The target is the B30.2/SPRY domain of Schlafen-like protein 2 from Caenorhabditis elegans.

Target sequence: MADTSPRESKLNKQDQDLHLEIDETGLACKSEVKKRWLGARGTAGLYGNGKYYYEVTITSKGLCRVGWATLGGSLNIGKGLDSFGYGGTGMKSTHKKFDDYGLPFTLNDVIGCYLDLDSRTIWWSKNGEQFPAAFSIDVKYKNSNTCLFPAVLCQNSSLSVNFGSQPF

Starting minibinder sequence: MLEELVKSVEAEQEDDDLMVAIFLLKDKDDVIINALLNEKGELLKINVLGFKDLKVTAEEIVEVLKKKFPEINIRMKIKKQ

The predicted pose of the binder on its target:
Amino acid sequence: MADTSPRESKLNKQDQDLHLEIDETGLACKSEVKKRWLGARGTAGLYGNGKYYYEVTITSKGLCRVGWATLGGSLNIGKGLDSFGYGGTGMKSTHKKFDDYGLPFTLNDVIGCYLDLDSRTIWWSKNGEQFPAAFSIDVKYKNSNTCLFPAVLCQNSSLSVNFGSQPF
Amino acid sequence: MLEELVKSVEAEQEDDDLMVAIFLLKDKDDVIINALLNEKGELLKINVLGFKDLKVTAEEIVEVLKKKFPEINIRMKIKKQ
């Protein structure tokens, strides 16, 4: 059951790695831990049909990875099961496989994260420039039991999210 | 020459077999360089973010990395002709 409206989503303090600092708004996080990813999922799961989008603004010079993940798995999106990521080195990742994909990104860049459950497609944009479809995803992700959540990772870095409470 | 421009180099880990060296530059706060290396220490990719007119060669990157991380056998990937 996806109980939270996507627009009202926040980073889930009950679904984060230890020591990731999520602020009081629930819309920004940071990690000072070097050489290790710390992540969080958003509060709203997405399933069924429809097109979904959220934005991440990168607020530091360290590494970030952003994307989509189911519940119950590792928060290391792109490496953990049923997760899909795009990172600051420009690479996409799923199922422990990393491939060249889009532009690299860092401080002040705005990354768009797209999920289309109708076409079963995931892709990203950087500062409005959309990249090609990154992944075709299994039909199982339309089921509420295996639905996808926004998910973000920080490595000695910080970011903020806009799930739609602010204009895009 | 790049060595004289560098403020700091931090090593981070994109994945178990992918290291990322992040270069910050003196007096160029809006420029970041990241360099990807595999587990063998081979330089795979150089990304220059912010100020696109900055020219950096692979040789310059490797030279700085060898000095900053002498315990790593950093080298250029051999190009097929």

Every structure and every effect on binding described here comes from computation, not from experiment.

## Step 1: D15T and L36I

The starting design is our first reference. Binder Asp15, on strand 1, forms a salt bridge with target Lys79 and rests against Phe98, while binder Leu36, on strand 3, touches target Thr89. With D15T and L36I, predicted affinity increases, and the variant becomes the reference.

Thr15 gives up the salt bridge but keeps Phe98, and Ile36 still meets Thr89. Binder Leu18 shifts from target Phe98 to Met91. The benefit may lie in this repacking, though neither mutation can be credited alone.

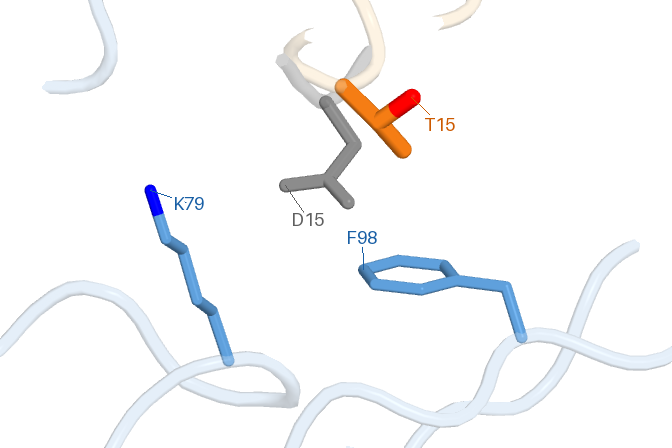
D15T beside target Lys79 and Phe98, with the old side chain gray, the new one orange and target residues blue. The close-ups each come from a single predicted structure, whose polar contacts are dashed; the text counts only contacts that most of the models share.

## Step 2: E14H and L49I

Binder Glu14 makes backbone hydrogen bonds to target Trp37 and Arg65, a salt bridge to Arg65 and a hydrogen bond to Thr89. Binder Leu49, on strand 4, lies against target Pro104 and Thr106. Applied to the reference, E14H and L49I strongly disfavor predicted binding and are dropped.

Ile49 keeps the leucine's contacts, and His14 keeps the hydrogen bonds but loses the salt bridge. Depriving Arg65 of its acidic partner is the likely cost.

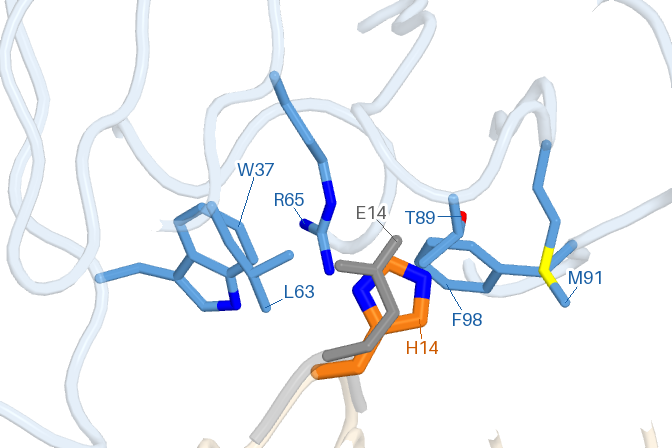
E14H among target Trp37, Arg65, Thr89 and their neighbors.

## Step 3: L18V and I32Y

Binder Leu18, on strand 2, touches target Met91, and binder Ile32, on strand 3, sits against target Lys61 and Thr106. Here we model L18V with I32Y, and the pair appears to impair binding severely, so the reference stands.

Val18 makes no lasting contact with the target, and Tyr32 retains only Lys61. Valine may be too short for its site and tyrosine too bulky for its own, but either could account for the loss.

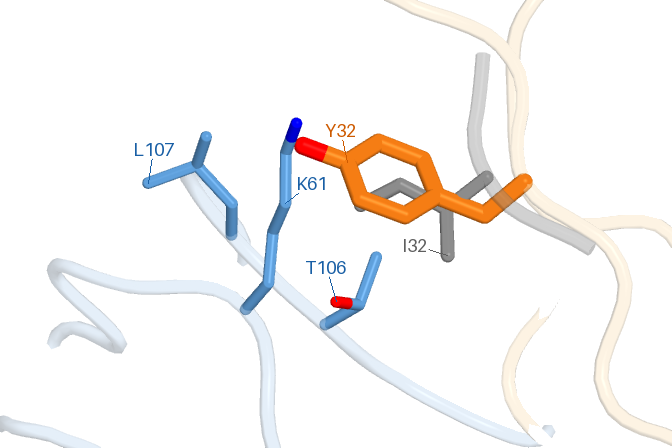
I32Y near target Lys61, Thr106 and Leu107.

## Step 4: A11L and I32V

Binder Ala11 only grazes target Lys35, while binder Ile32 still contacts target Lys61 and Thr106. The variant with A11L and I32V is predicted to be affinity-enhancing, and both mutations carry forward.

Leu11 remains at the fringe, and Val32 keeps both partners. Elsewhere, binder Leu49 picks up target Phe105, and binder Glu10 loses a hydrogen bond to target Asn156. Perhaps the strands settle differently, but the contacts offer no clear explanation.

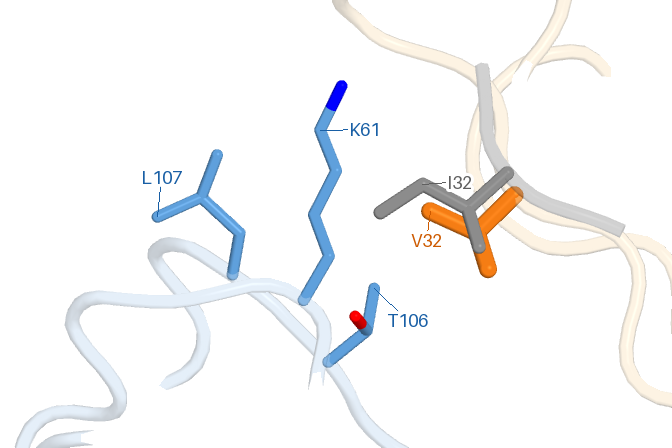
I32V near target Lys61, Thr106 and Leu107.

## Step 5: E12R and I22Y

Binder Glu12 lies against target Lys34, Leu63 and Gln155, and hydrogen-bonds to Asn156 and the Lys35 backbone. Binder Ile22, on strand 2, covers target Gly62 and Leu63. With E12R and I22Y, predicted affinity falls far below that of the reference, which we keep.

The binder can no longer be placed reliably, so there are no new contacts to read. Arginine might be repelled by the target's lysines, or tyrosine might crowd the backbone at Gly62.

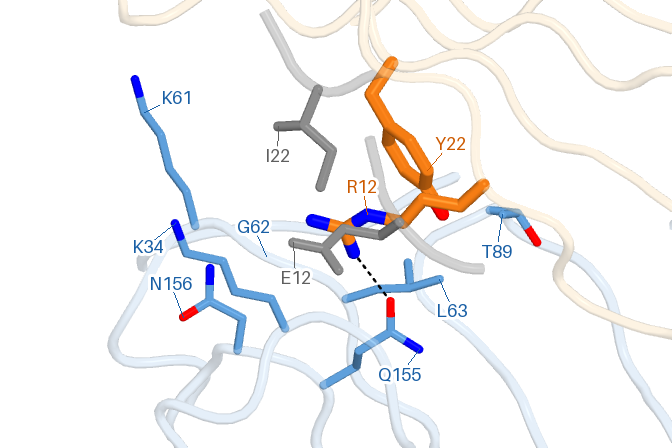
E12R and I22Y with target Lys34, Gly62, Leu63, Gln155 and Asn156.

## Step 6: L18F and I36M

Binder Leu18 and Ile36 touch target Met91 and Thr89, respectively. Introduced into the reference, L18F and I36M are computed to disfavor binding and are set aside.

Phe18 merely brushes target Met91 and Phe98, while Met36 leaves Thr89 for Met91. The ring apparently fits less well than leucine, although the methionine may share responsibility.

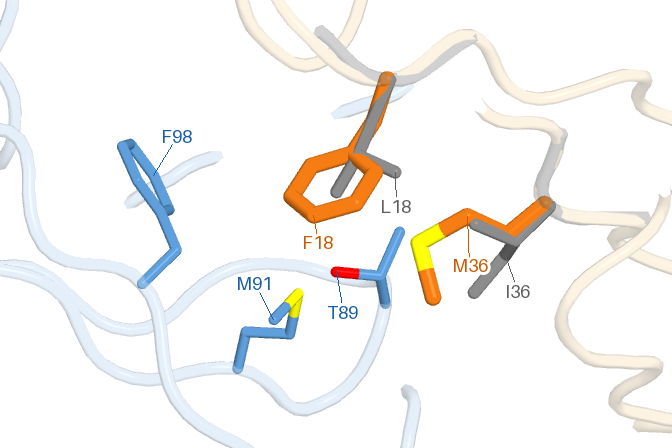
I36M and L18F beside target Thr89, Met91 and Phe98.

## Step 7: L24D and N34Q

Binder Leu24, on strand 2, leans on target Lys61, and binder Asn34, on strand 3, scarcely reaches target Gly88. Modeled together, L24D and N34Q appear to enhance binding, giving us a new reference.

Asp24 stays against Lys61 and adds a salt bridge to it. Gln34, one methylene longer than asparagine, hydrogen-bonds to the Gly88 backbone. Both are plausible gains on the target's loops, and this step cannot separate them.

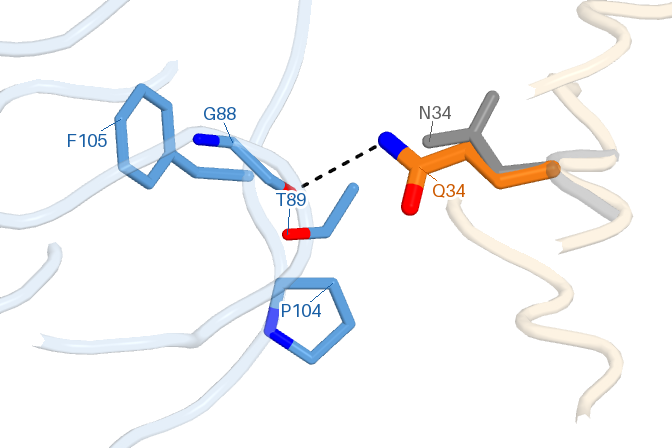
N34Q near target Gly88, Thr89, Pro104 and Phe105.

## Step 8: E14D and I36Q

Binder Glu14 now touches target Met91 as well as bonding to Trp37, Arg65 and Thr89, and binder Ile36 rests on that same threonine. The variant with E14D and I36Q is predicted to be roughly affinity-preserving, and the reference is unchanged.

Asp14 loses Thr89 and Met91 and meets target Leu63, but keeps the backbone bonds and the Arg65 salt bridge. Gln36 still touches Thr89. Set beside E14H, this suggests that charge matters more than length at binder position 14.

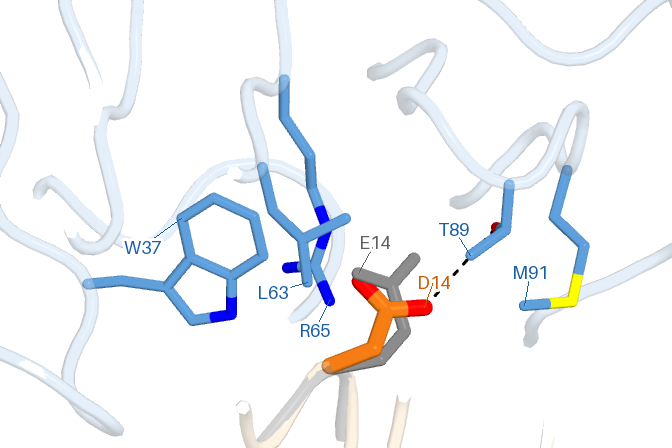
E14D among target Trp37, Leu63, Arg65, Thr89 and Met91.

## Step 9: E10D and E12Q

Binder Glu10 forms a salt bridge with target Lys34, and binder Glu12 sits among target Lys34, Lys35, Leu63, Gln155 and Asn156. With E10D and E12Q, predicted affinity about matches the reference, and neither is adopted.

Asp10 trades the salt bridge for a hydrogen bond to Asn156. Gln12 lies against target Gly62, Leu63 and Gln155, bonding to the backbones of the latter two. The new interactions seem to compensate for the old.

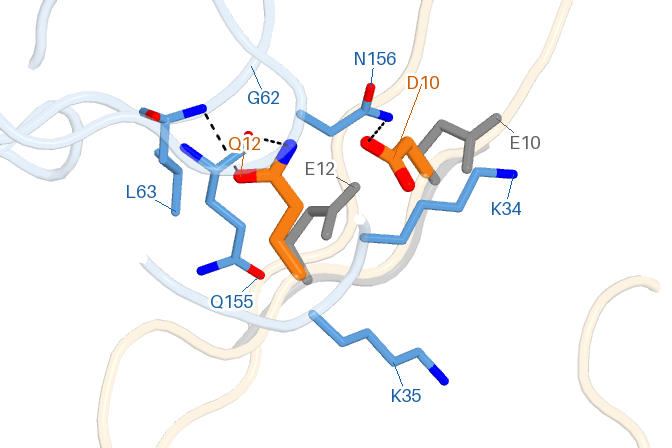
E12Q and E10D with target Lys34, Leu63, Gln155 and Asn156.

## Step 10: D24W and V32N

Binder Asp24 pairs with target Lys61, and binder Val32 touches that lysine and target Thr106. Applied to the reference, D24W and V32N disfavor modeled binding and are discarded.

Trp24 contacts Lys61 but cannot balance its charge. Asn32 hydrogen-bonds to Thr106 and the Lys61 backbone. Those bonds probably fail to repay the lost salt bridge, the cost of stripping water from an amide, or both.

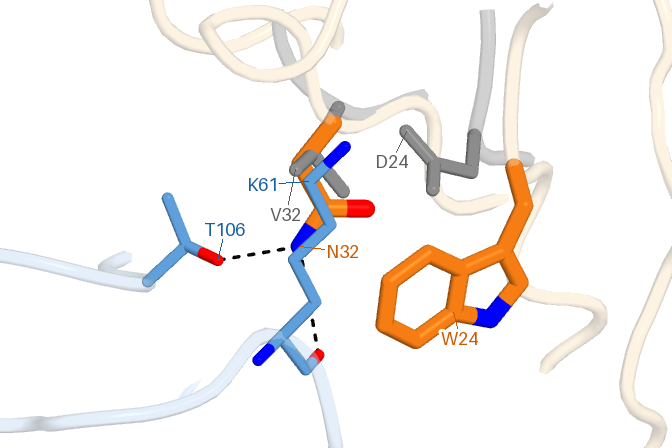
V32N and D24W beside target Lys61 and Thr106.

## Step 11: T15Y and V20M

Binder Thr15 touches target Phe98, and binder Val20, on strand 2, sits against target Leu63 and Thr89. Here we model T15Y with V20M, which appears to impair binding badly, so the reference holds.

Tyr15 reaches target Lys79, Lys96 and Phe98 and bonds to the Lys96 backbone, while Met20 keeps the valine's partners. However, binder Glu12 loses target Leu63, and binder Gln13 loses target Lys35. The added bulk may be displacing strand 1.

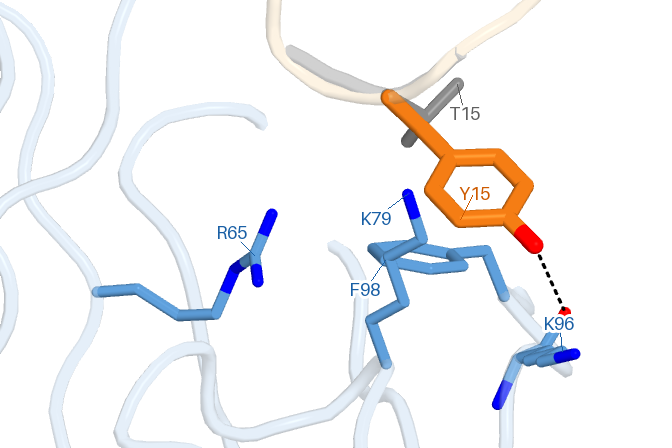
T15Y among target Arg65, Lys79, Lys96 and Phe98.

## Step 12: E12Y and L49I

Binder Glu12 bonds to target Lys35 and Asn156 while lying on Lys34, Leu63 and Gln155. Binder Leu49 covers target Pro104, Phe105 and Thr106. The variant with E12Y and L49I is computed to be about affinity-preserving and does not replace the reference.

Tyr12 gives up the hydrogen bonds but spreads over target Gly62, Leu63, Gln155 and Asn156, and Ile49 covers the same patch as leucine. Binder position 12 apparently does not need an acid.

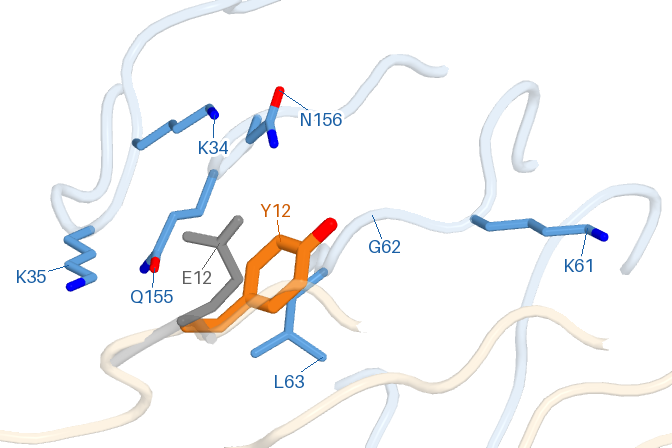
E12Y among target Gly62, Leu63, Gln155, Asn156 and their neighbors.

## Step 13: D16N and D29S

In the binder's loops, Asp16 forms a salt bridge with target Lys79, and Asp29 bonds through its backbone to target Lys61. With D16N and D29S, predicted affinity is essentially level with the reference, which stays.

Ser29 keeps the backbone bond, which needs no particular side chain. Asn16 has no consistent partner, so the Lys79 salt bridge seems to be worth little, as is common for ion pairs in flexible loops.

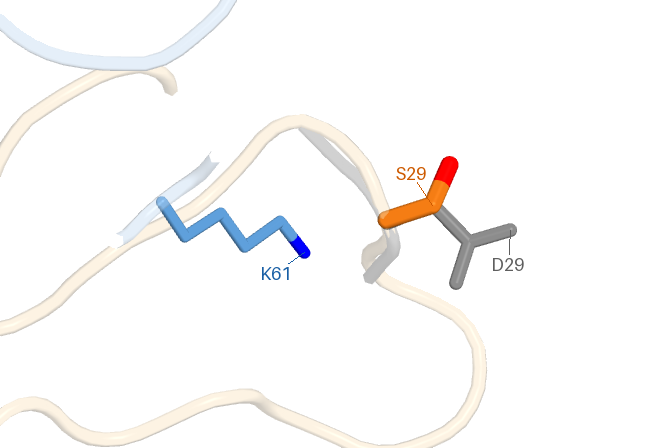
D29S beside target Lys61.

## Step 14: Q13E and Q34D

Binder Gln13 touches target Lys35 and makes backbone hydrogen bonds to Trp37 and Gln155, while binder Gln34 bonds to target Gly88. Placed in the reference, Q13E and Q34D are predicted to disfavor binding and are not kept.

Glu13 preserves the glutamine's contacts, but Asp34 loses its hold on the target. That points to position 34, where aspartate, like the original asparagine, is probably too short.

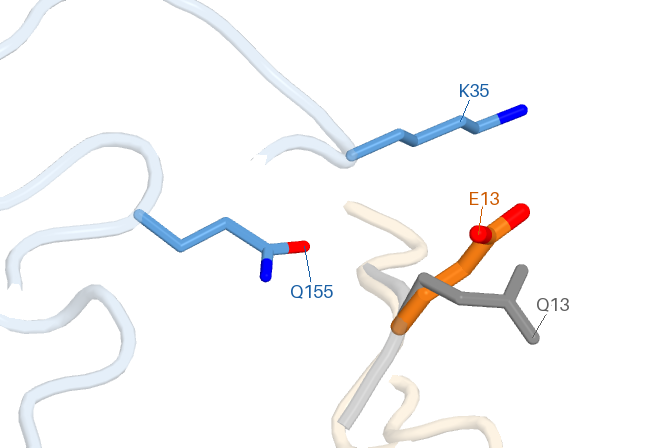
Q13E beside target Lys35 and Gln155.

## Step 15: L11Y and L49K

Binder Leu11 skims target Lys35, and binder Leu49 covers target Pro104, Phe105 and Thr106. In the model, L11Y with L49K appears to impair binding, and we stay with the reference.

Tyr11 is just as peripheral. Lys49 keeps Thr106 and gains a salt bridge to target Asp109 and a bond to the Leu107 backbone, but abandons Pro104 and Phe105. The nonpolar contact was probably worth more.

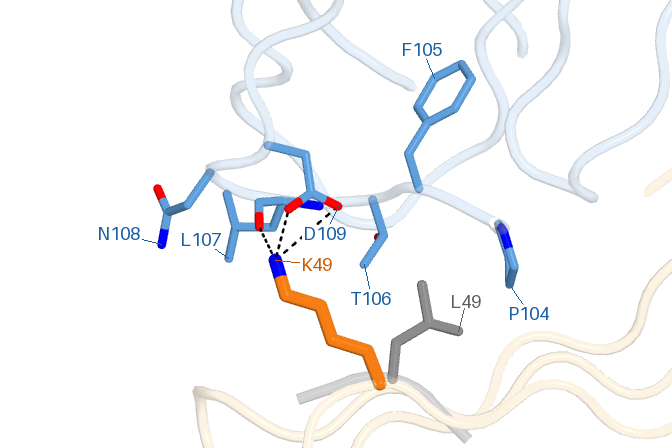
L49K along the target segment from Pro104 to Asp109.

## Step 16: I22F and I36Q

Binder Ile22 lies over target Gly62 and Leu63, and binder Ile36 meets target Thr89. The variant with I22F and I36Q is predicted to be sharply affinity-lowering and is dropped.

Both new residues keep those partners, yet hydrogen bonds vanish from binder Gln13 to target Trp37 and from binder Glu14 to target Thr89. Since I36Q is tolerated alongside E14D, suspicion falls on Phe22, whose ring may be too large here, as I22Y also suggests.

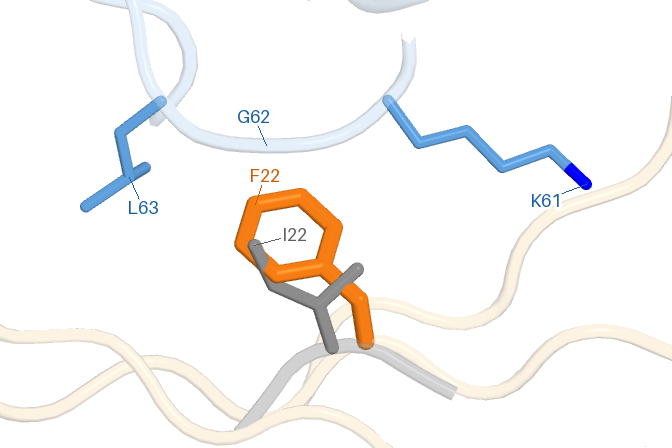
I22F beside target Lys61, Gly62 and Leu63.

## Step 17: I36M and L49I

Binder Ile36 touches target Thr89, and binder Leu49 spans target Pro104 to Thr106. With I36M and L49I, computed affinity roughly matches the reference, which is retained.

Both replacements keep these contacts, and binder Lys45 gains a salt bridge to target Asp100 without evident benefit. This tolerance makes E14H the likelier cause of the loss in step 2, and L18F in step 6.

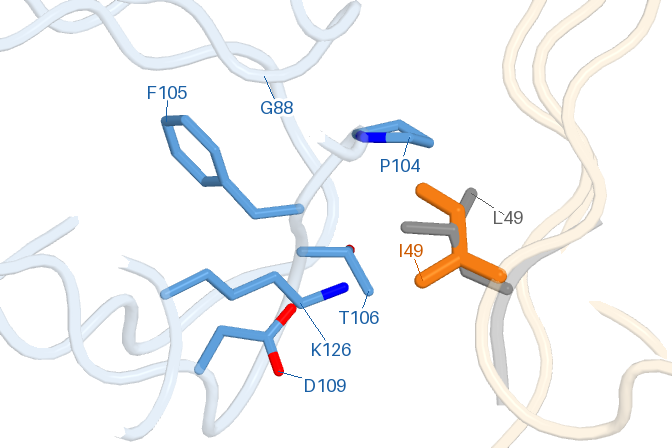
L49I near target Pro104, Phe105, Thr106 and their neighbors.

## Step 18: V32A and L49Q

Binder Val32 contacts target Lys61 and Thr106, and binder Leu49 rests on target Pro104, Phe105 and Thr106. Applied to the reference, V32A and L49Q disfavor predicted binding and are left out.

Ala32 no longer reaches Lys61, and Gln49 leaves its patch to hydrogen-bond with target Asp109 and Lys126. Lost nonpolar contact at either site could explain the decline.

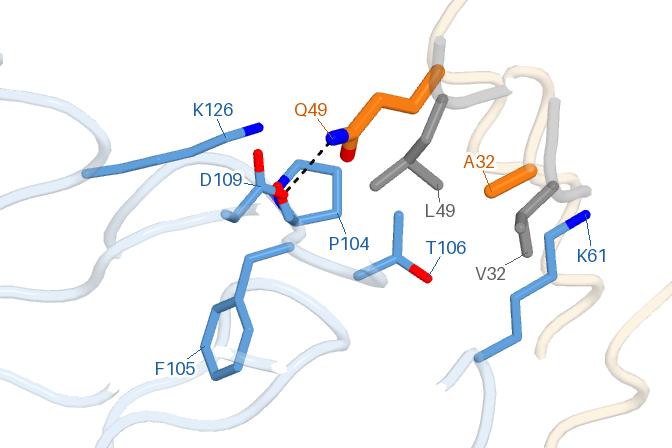
L49Q and V32A with target Lys61, Pro104, Phe105, Thr106, Asp109 and Lys126.

## The final design

The best design is the reference from step 7, carrying A11L, D15T, L24D, I32V, N34Q and L36I. It is predicted to bind far better than the start, and its interface is modeled with confidence.

Final sequence: MLEELVKSVELEQETDDLMVAIFDLKDKDDVVIQAILNEKGELLKINVLGFKDLKVTAEEIVEVLKKKFPEINIRMKIKKQ

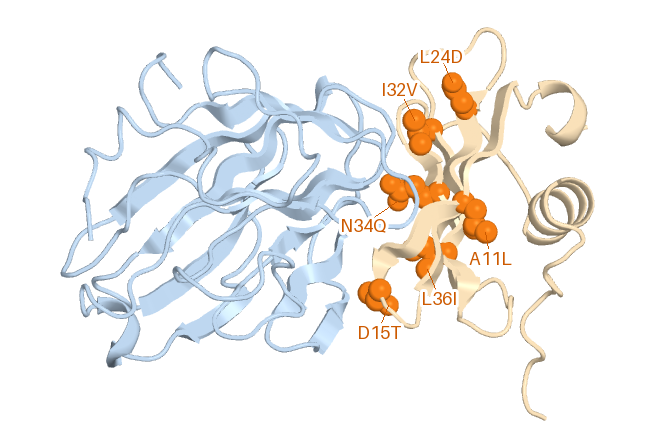
The final complex, with the target pale blue, the binder pale orange and side chains that differ from the start as orange spheres.

## What this target wants from a binder

Because the mutations come in pairs, preferences at single positions are inferences. The predictions favor a binder whose strand 1 is held by backbone hydrogen bonds from positions 13 and 14 to target Trp37, Arg65 and Gln155, with an acid at 14 to pair with Arg65. They also favor aspartate at 24 for target Lys61, and glutamine at 34 to reach the backbone of target Gly88.

Around these polar anchors, the models prefer modest aliphatic side chains on the binder: Leu18 against target Met91, Val20 and Ile22 around target Leu63, Val32 against target Lys61 and Thr106, and leucine or isoleucine at 49 over target Pro104 and Phe105. Binder positions 10, 16, 29 and 36 look more forgiving, and 12 accepts glutamine or tyrosine.

The predictions argue against aromatic rings at binder positions 18, 22 and 32, added bulk at 15 and 20 together, polar residues at 49, and possibly arginine at 12. On this surface, a new hydrogen bond or salt bridge is not expected to make up for a well-fitted nonpolar contact that it displaces.